# Reading a nanobody's interface with a Holospora hydrolase

The surface this nanobody covers on its target, a putative hydrolase from Holospora, is a patchwork of helices and loops. Leucines, valines and aromatic rings make much of it oily, with a few acidic side chains among them.

The target sequence, which may be one domain of the protein: MNEKVCGSLKSIYAMKDYIFKASQKERARLILFHGYGANGENLAPCGEYLHQKNPNLSVIVPDGHECFEGSSDRTGRQWFSLSAFCESDLLSANGYVSTLQYAIERSARVVAKRFESYMCDSVPLILAGFSQGAALACHLGLLHMPCSAVLGFSGFYRIRTQPVYFPKFWLYHGAKDDVVPLKALEFTCQDFFAHHLSLEQWVDLDAAHNISIDGLNHASAFLERTLNRSTYTK

The starting nanobody: EVQLVESGGGVVQPGGSLRLSCAASGFTFSLFFMYWYRQAAGIERELIATIAPGGKTAYVDSVKGRFTISRDNSENTMYLQMNSLRAEDTGLYYCARSWYGPPFLAYWGQGTLVTVSS

Structure prediction before any mutation:
Amino acid sequence: MNEKVCGSLKSIYAMKDYIFKASQKERARLILFHGYGANGENLAPCGEYLHQKNPNLSVIVPDGHECFEGSSDRTGRQWFSLSAFCESDLLSANGYVSTLQYAIERSARVVAKRFESYMCDSVPLILAGFSQGAALACHLGLLHMPCSAVLGFSGFYRIRTQPVYFPKFWLYHGAKDDVVPLKALEFTCQDFFAHHLSLEQWVDLDAAHNISIDGLNHASAFLERTLNRSTYTK
Amino acid sequence: EVQLVESGGGVVQPGGSLRLSCAASGFTFSLFFMYWYRQAAGIERELIATIAPGGKTAYVDSVKGRFTISRDNSENTMYLQMNSLRAEDTGLYYCARSWYGPPFLAYWGQGTLVTVSS
Repeated sequence: MNEKVCGSLKSIYAMKDYIFKASQKERARLILFHGYGANGENLAPCGEYLHQKNPNLSVIVPDGHECFEGSSDRTGRQWFSLSAFCESDLLSANGYVSTLQYAIERSARVVAKRFESYMCDSVPLILAGFSQGAALACHLGLLHMPCSAVLGFSGFYRIRTQPVYFPKFWLYHGAKDDVVPLKALEFTCQDFFAHHLSLEQWVDLDAAHNISIDGLNHASAFLERTLNRSTYTK
Repeated sequence: EVQLVESGGGVVQPGGSLRLSCAASGFTFSLFFMYWYRQAAGIERELIATIAPGGKTAYVDSVKGRFTISRDNSENTMYLQMNSLRAEDTGLYYCARSWYGPPFLAYWGQGTLVTVSS
């Protein structure tokens, strides 16, 4: 019997955290959240790249806490459902966005509990994510997990609750993204500007719905600048 | 490259039935919300039905009970079964996809024409 409680005894897939510990004095920890239907293993090479480019950075690439709802393959993971809407939410842009924010909030509470020890540590925290994971990282950084910075790759996020925390943001998008179109970045930035958030953007003119090597290099440069300045940590 | 190709349109009498298909390629179909829209002459496109990645469906009131949206993820195909057709159902029918729902992030097909005429 396949039960709704993921990670139970009925799953053949054991959740993992892929960890790349700082090879020099640890100056920050970065949690990298994967996209819908992927897992930590799929995104671990990106995490490893960021770690190698910054030897003082530990990187954690966790598996999502829910089974992927879009297939019977149990290796896929998700952070929140895209199918937990009532009928009216699926027909209304405003209703859809509001219900999506509720799903993200529920997921954020689970994630914040899972990583609560990082919020009590003297080592600064950084959040990052791809696609669905970018939305989660933004939400966490604004409302639940004090951190120095948030890096969003190819995401979409609307601010519906007044921010509690004000990390620095870096947002990446491929101009040719046909999954989460570049217009999604524009909407995200509108909200962020309206709330006076510290925001840098980088658009890869040749990338689609993927993290390019140039994107990782620009992300690494942002991380280096952020770690070398006085930044909010807790 | 992303492609969405609609088929199954045609001329049918009022009260008749048609089944539309939307063949998808160039992306991981199972990750996406899929949509049927229609456009009558002189009117903006209107959403008529949607199906989420997990299979949950929704319909606008004007087609509820008469139209059924479905998907076959193994065949990368979405369907629209249209029953009890009315003259006001005449129009160009488009399939679309979006990762985050309907408001603005849809990729469109070319459309298939449905004419309901006595």

Every verdict on binding here rests on a prediction, and the structures too are computed, not measured. Residues are numbered sequentially along each chain, without an antibody scheme. Changes are always to the binder, mostly in its three binding loops, CDR1 to CDR3. Each design is built on and compared with the current lead, the best design so far.

## 1. S30F, Y100Q and P103I

Combining S30F in CDR1 with Y100Q and P103I in CDR3 is predicted to be advantageous, and this design becomes the current lead. Where serine only grazes target G70, the binder's F30 rests against F68. Isoleucine at 103 keeps proline's contact with target A93 and adds V97 and F156. Glutamine at 100 stays on target Y96 but trades L100 and F156 for L82. Elsewhere, binder Y35 gains a hydrogen bond to the backbone of target L90. This design alone cannot show which change helps.

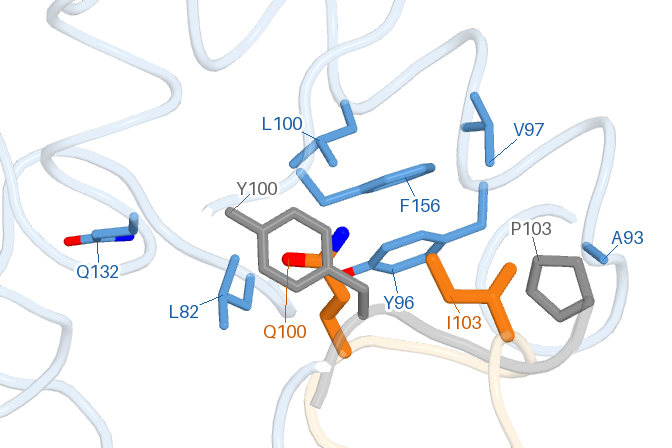
Y100Q and P103I near target L82, A93, Y96, V97 and F156, with old side chains gray, new ones orange and target residues blue. Dashes in these pictures mark polar contacts in a single prediction; the text goes by what most predictions agree on, which may be fewer bonds.

## 2. P102K

In CDR3, P102K is computed to be strongly unfavorable. Proline nestles against target L90, L91, S92, A93 and Y96. Lysine keeps A93 and hydrogen-bonds to the L91 backbone, but the remaining packing goes, as does binder Y35's hydrogen bond. A flexible, charged chain seems a poor substitute for a compact ring here.

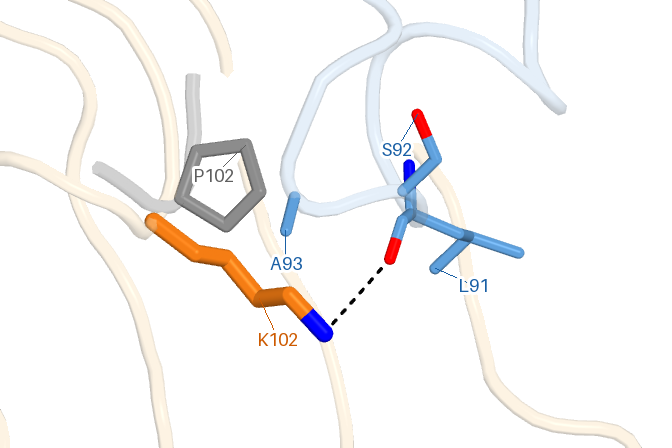
P102K beside target L91, S92 and A93, with the old binder laid onto the new pose.

## 3. R97N, W99Y and P102H

With R97N, W99Y and P102H in CDR3, the design is expected to be a weaker binder. Arginine's hydrogen bond to the backbone of target D178 disappears, and asparagine finds no steady partner. Tyrosine at 99 keeps target V179 and V180 and adds F156 and P181, while histidine leaves proline's site for target V97 and F156. The whole binder shifts, and no single change can be blamed.

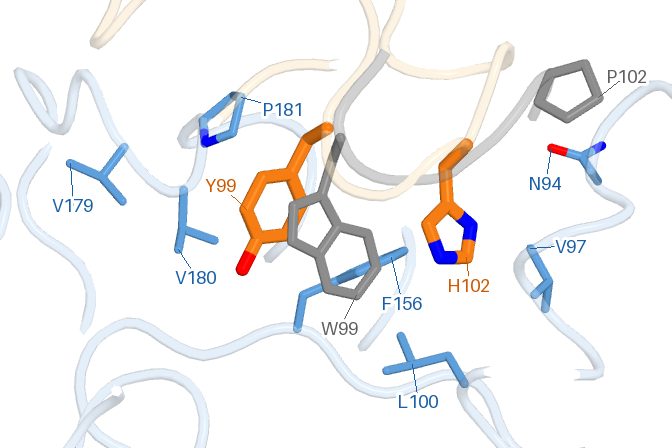
W99Y and P102H near target V97, F156, V179 and V180, with the old binder laid onto the new pose.

## 4. G54S

G54S in CDR2 is predicted to be tolerated, with no clear gain, so the current lead keeps glycine. Glycine makes a backbone-to-backbone hydrogen bond with target E69. Serine instead leans on E69 and bonds to target S83, apparently an even exchange.

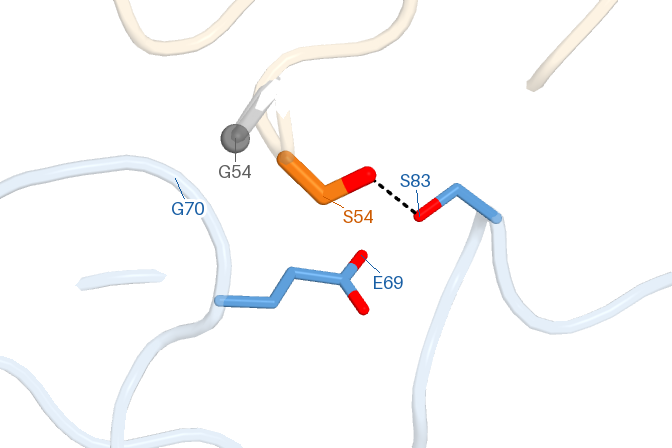
G54S beside target E69, G70 and S83.

## 5. W99F

The CDR3 change W99F is computed to be favorable and is carried forward. Like tryptophan, phenylalanine lies against target V179 and V180, but it also reaches Y36 and L82. The smaller ring probably settles better among these hydrophobic side chains, even though binder Q100 loosens its contact with target L82.

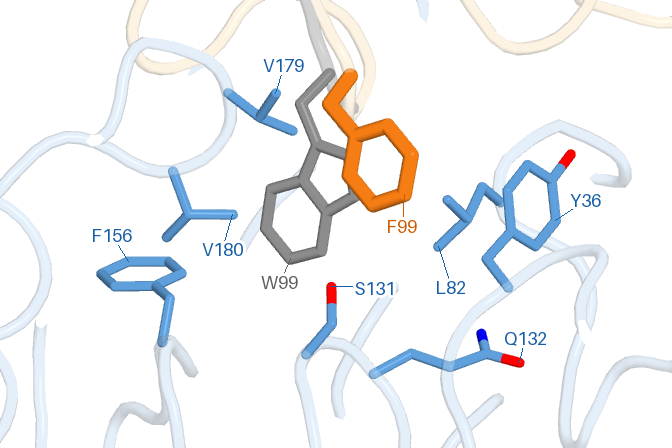
W99F among target Y36, L82, V179 and V180.

## 6. F99V

At the same position, F99V is predicted to be severely damaging. Of phenylalanine's target partners, valine retains only V179, and binder Y35 loses its hydrogen bond. Being hydrophobic is apparently not enough: the site seems to need the reach of a ring.

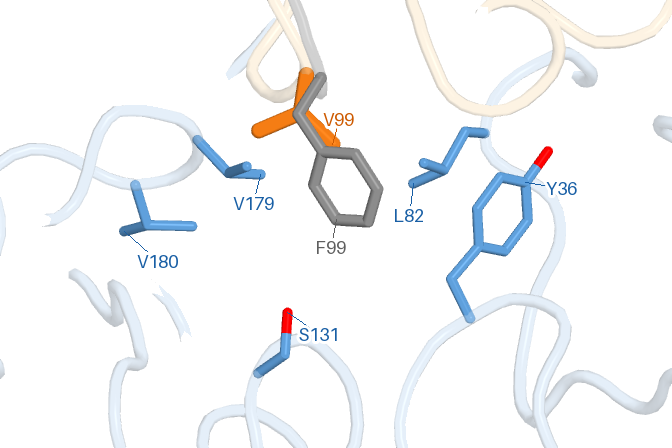
F99V among target Y36, L82, V179 and V180.

## 7. P53I, G54F and F99H

P53I and G54F in CDR2, together with F99H, are computed to be highly unfavorable. In the current lead, P53 and F99 both touch target Y36, and G54 lies at the fringe of target E69 and G70. The variant cannot be placed reliably, so its contacts are unknown. Added bulk in CDR2 and a more polar ring at 99 are both plausible causes.

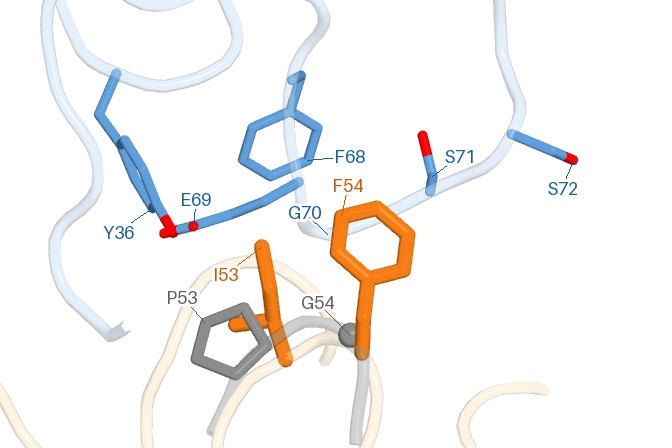
P53I and G54F laid onto the earlier pose, near target Y36, F68, E69 and G70.

## 8. T50Y, F99W and P102T

A design carrying T50Y in CDR2 with F99W and P102T is expected to be a much weaker binder. No dependable binding arrangement emerges. Tryptophan at 99 is compatible with a defined pose in earlier designs, so suspicion falls more on the other changes. One removes proline's packing, and the other puts a large ring where threonine just brushes target L90 and L91.

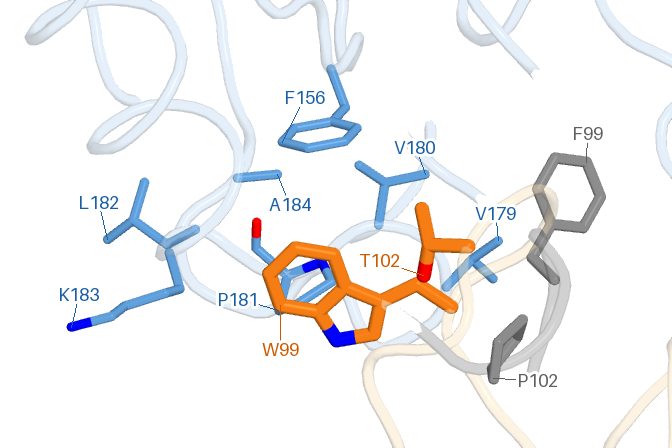
F99W and P102T laid onto the earlier pose, near target F156, V179, V180 and P181.

## 9. P102L

On its own, P102L is predicted to be very damaging. Leucine is hydrophobic, like the proline that sits against target L90 through A93 and Y96, yet the binder's position becomes uncertain. Since lysine also fares badly, proline's compact shape or its restraint on the CDR3 backbone probably matters.

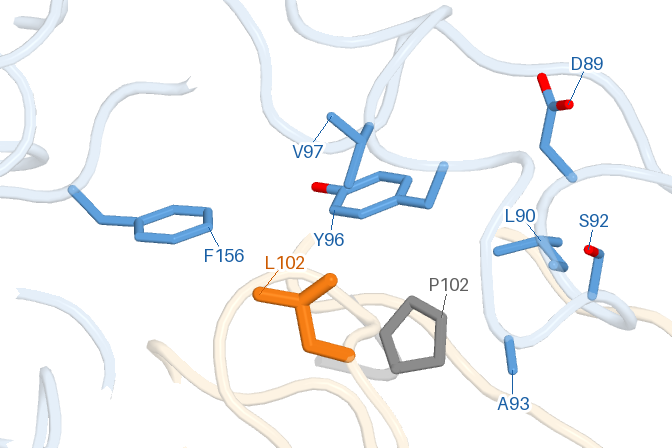
P102L near target L90, S92, A93 and Y96.

## 10. F33Y

F33Y in CDR1 is computed to be sharply unfavorable. Phenylalanine sits against target L82, S83 and L90, whereas the tyrosine variant has no trustworthy pose. The only addition is a hydroxyl group, which may lack room or a hydrogen-bonding partner near those leucines.

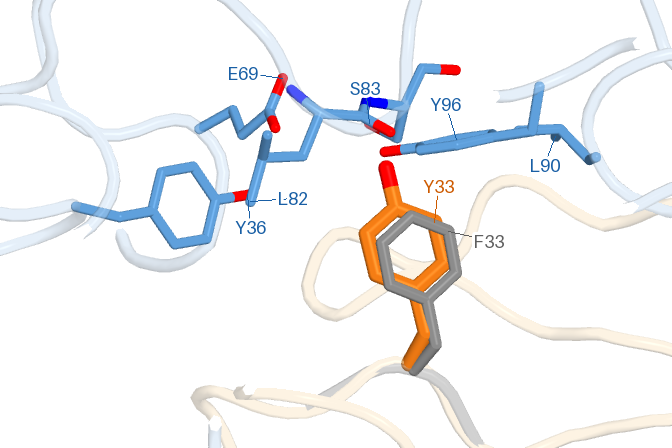
F33Y laid onto the earlier pose, near target L82, S83, L90 and Y96.

## 11. R97D, I103Y and Y107R

Together, the CDR3 changes R97D, I103Y and Y107R are predicted to be heavily damaging. In the current lead, R97 holds target D178 through a salt bridge and a hydrogen bond to its backbone. Aspartate loses both and may be repelled by the like charge. Tyrosine at 103 gives up isoleucine's packing with target A93, V97 and F156, and arginine at 107 hardly reaches D178, which the original tyrosine rests against. Any of these losses could contribute.

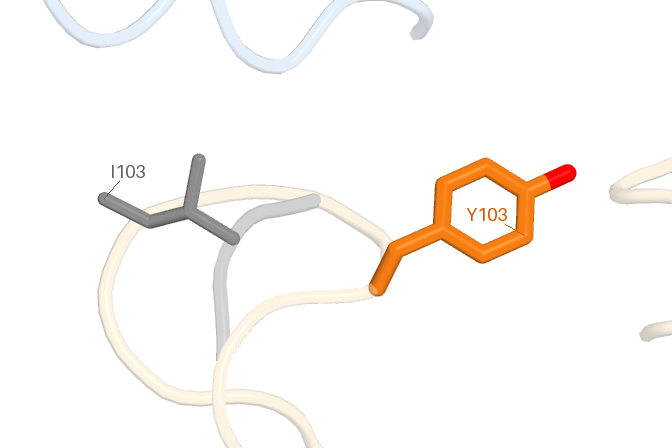
I103Y with the old binder laid onto the new pose and no target residue drawn.

## 12. Y107R

Y107R alone is expected to give a weaker binder. Tyrosine's packing against target D178 gives way to a salt bridge, so the contacts do not readily explain the result. Binder R97 already pairs with that aspartate, and another positive charge nearby may be worth less than the ring it replaces.

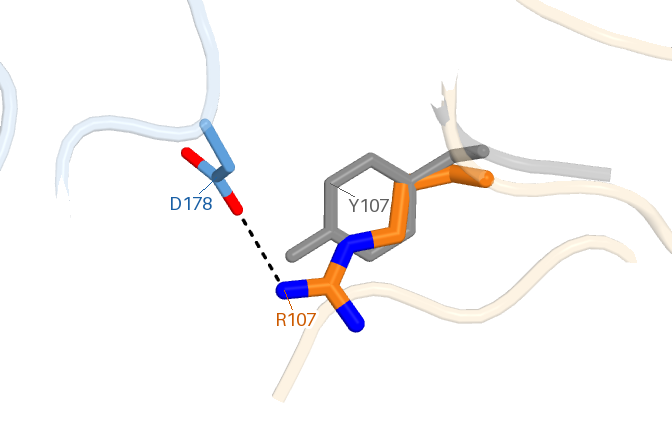
Y107R beside target D178.

## 13. Y35A, G54D and F104Y

Spread across all three loops, Y35A, G54D and F104Y are computed to be deeply unfavorable. With no reliable pose, only the old contacts offer clues. Alanine cannot make tyrosine's hydrogen bond to the target L90 backbone, and aspartate at 54 would bring negative charge near target E69. At 104, a hydroxyl would enter the nonpolar patch of target F156, P181, A184 and F187. Their effects cannot be separated.

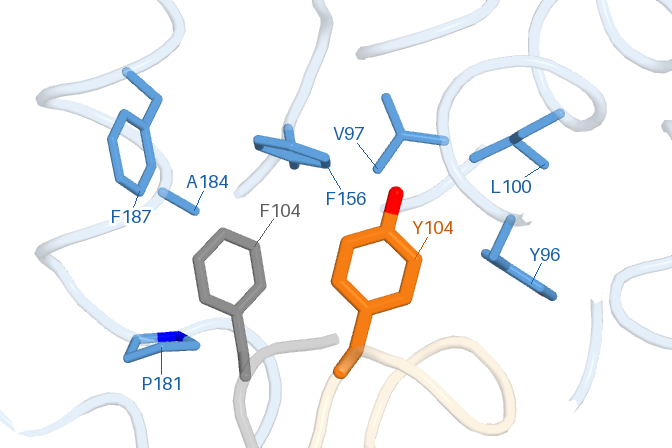
F104Y laid onto the earlier pose, near target F156, P181, A184 and F187.

## 14. P53N, Y59V and P102M

A far weaker binder is expected from P53N and Y59V in CDR2 combined with P102M. Its placement on the target is unresolved. In the current lead, Y59 only skims target E87 and L91, while P53 meets target Y36 and P102 fits against the stretch around target A93. The result is consistent with other replacements at 102, though the CDR2 changes may add to it.

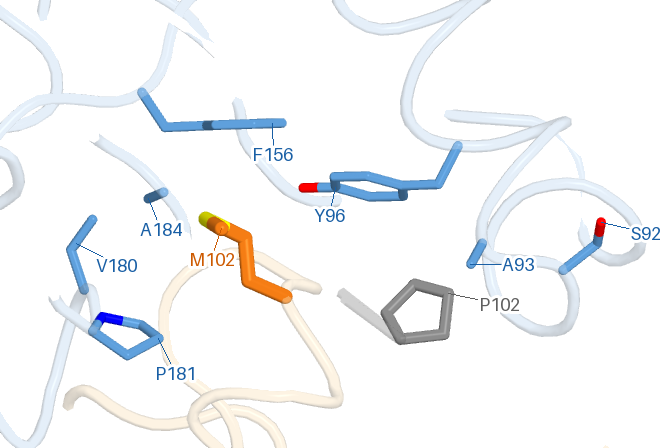
P102M laid onto the earlier pose, near target S92, A93, Y96 and F156.

## 15. Q100Y

Q100Y, which returns this CDR3 position to its starting residue, is predicted to be advantageous and joins the current lead. Glutamine makes only glancing contact with target L82, Y96, L100, F156 and V180, whereas tyrosine packs against them all. A broad aromatic ring likely fills this hydrophobic site better than a slim polar amide.

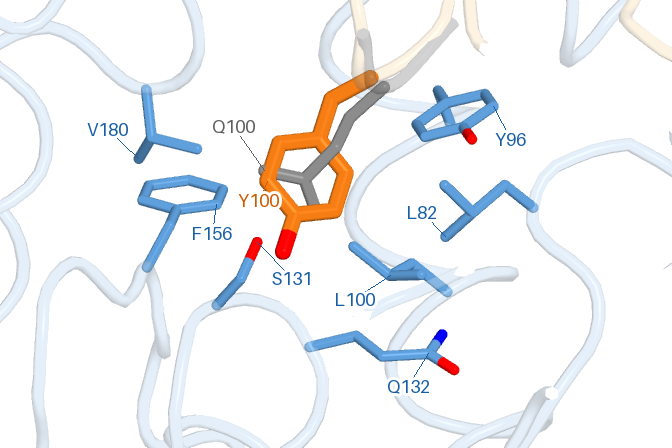
Q100Y among target L82, Y96, L100, F156 and V180.

## 16. F30S

F30S, a return to the starting residue in CDR1, is computed to be roughly neutral, and the current lead keeps phenylalanine. Serine barely reaches target F68 and G70, so the ring's packing on F68 is lost, while binder L31 picks up target Y36. Either that compensates or the ring contributes little.

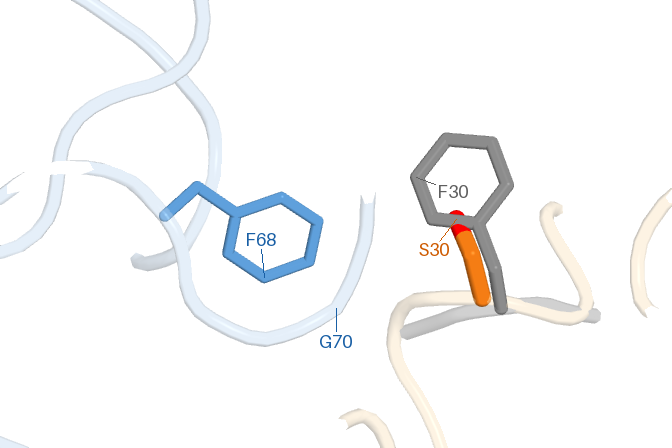
F30S beside target F68 and G70.

## 17. G101P

In CDR3, G101P is predicted to be severely damaging. Glycine scarcely touches target Y96, and proline packs against both Y96 and F156. Other contacts appear too, but binder L31 loses target F68, binder F33 loses target S83, and binder Y35 loses its hydrogen bond. Proline may force a loop shape that seats the binder less well, despite the extra local packing.

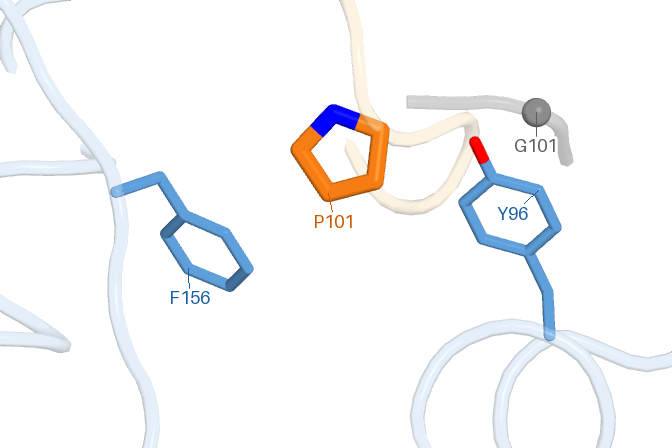
G101P near target Y96 and F156, with the old binder laid onto the new pose.

## The best design

Design 15 is the best overall and is expected to be a much stronger binder than the start.

Its sequence: EVQLVESGGGVVQPGGSLRLSCAASGFTFFLFFMYWYRQAAGIERELIATIAPGGKTAYVDSVKGRFTISRDNSENTMYLQMNSLRAEDTGLYYCARSFYGPIFLAYWGQGTLVTVSS

It differs from the start by S30F, W99F and P103I. W99F is computed to be favorable on its own. P103I is never tested alone, but it probably explains the gain in design 1, since undoing its companions later is either neutral or helpful.

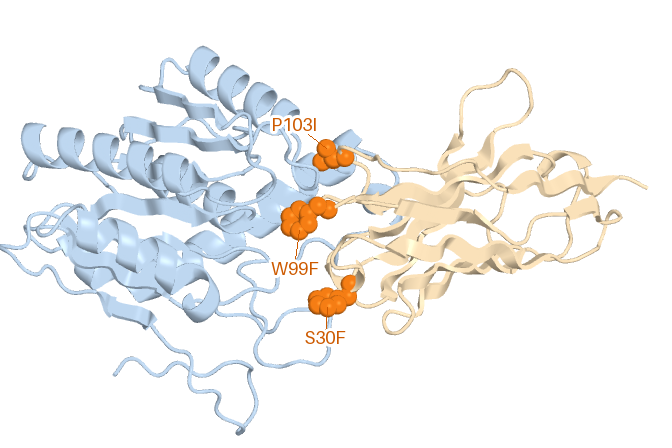
The final complex, with the target pale blue, the binder pale orange and side chains that differ from the start as orange spheres.

## What this target wants

The predictions favor a closely fitted, hydrophobic CDR3. At binder position 99 they prefer phenylalanine to tryptophan, and by a wide margin to valine. They favor tyrosine over glutamine at 100, followed by glycine at 101 and proline at 102. Binder I103 and F104 extend the nonpolar contact over target V97, F156 and F187, though their individual worth is less certain.

Around that core, the favored design keeps F33 against target L82 and L90, Y35 bonded to the target L90 backbone, and R97 and Y107 on target D178. Binder positions 30 and 54 both accept serine with little predicted effect.

The predictions argue against replacing the binder's P102, putting proline at 101, adding a hydroxyl to F33 or swapping Y107 for arginine. A new salt bridge or extra local packing can come with weaker predicted binding, so each change is best judged by what it gives up as well as what it adds.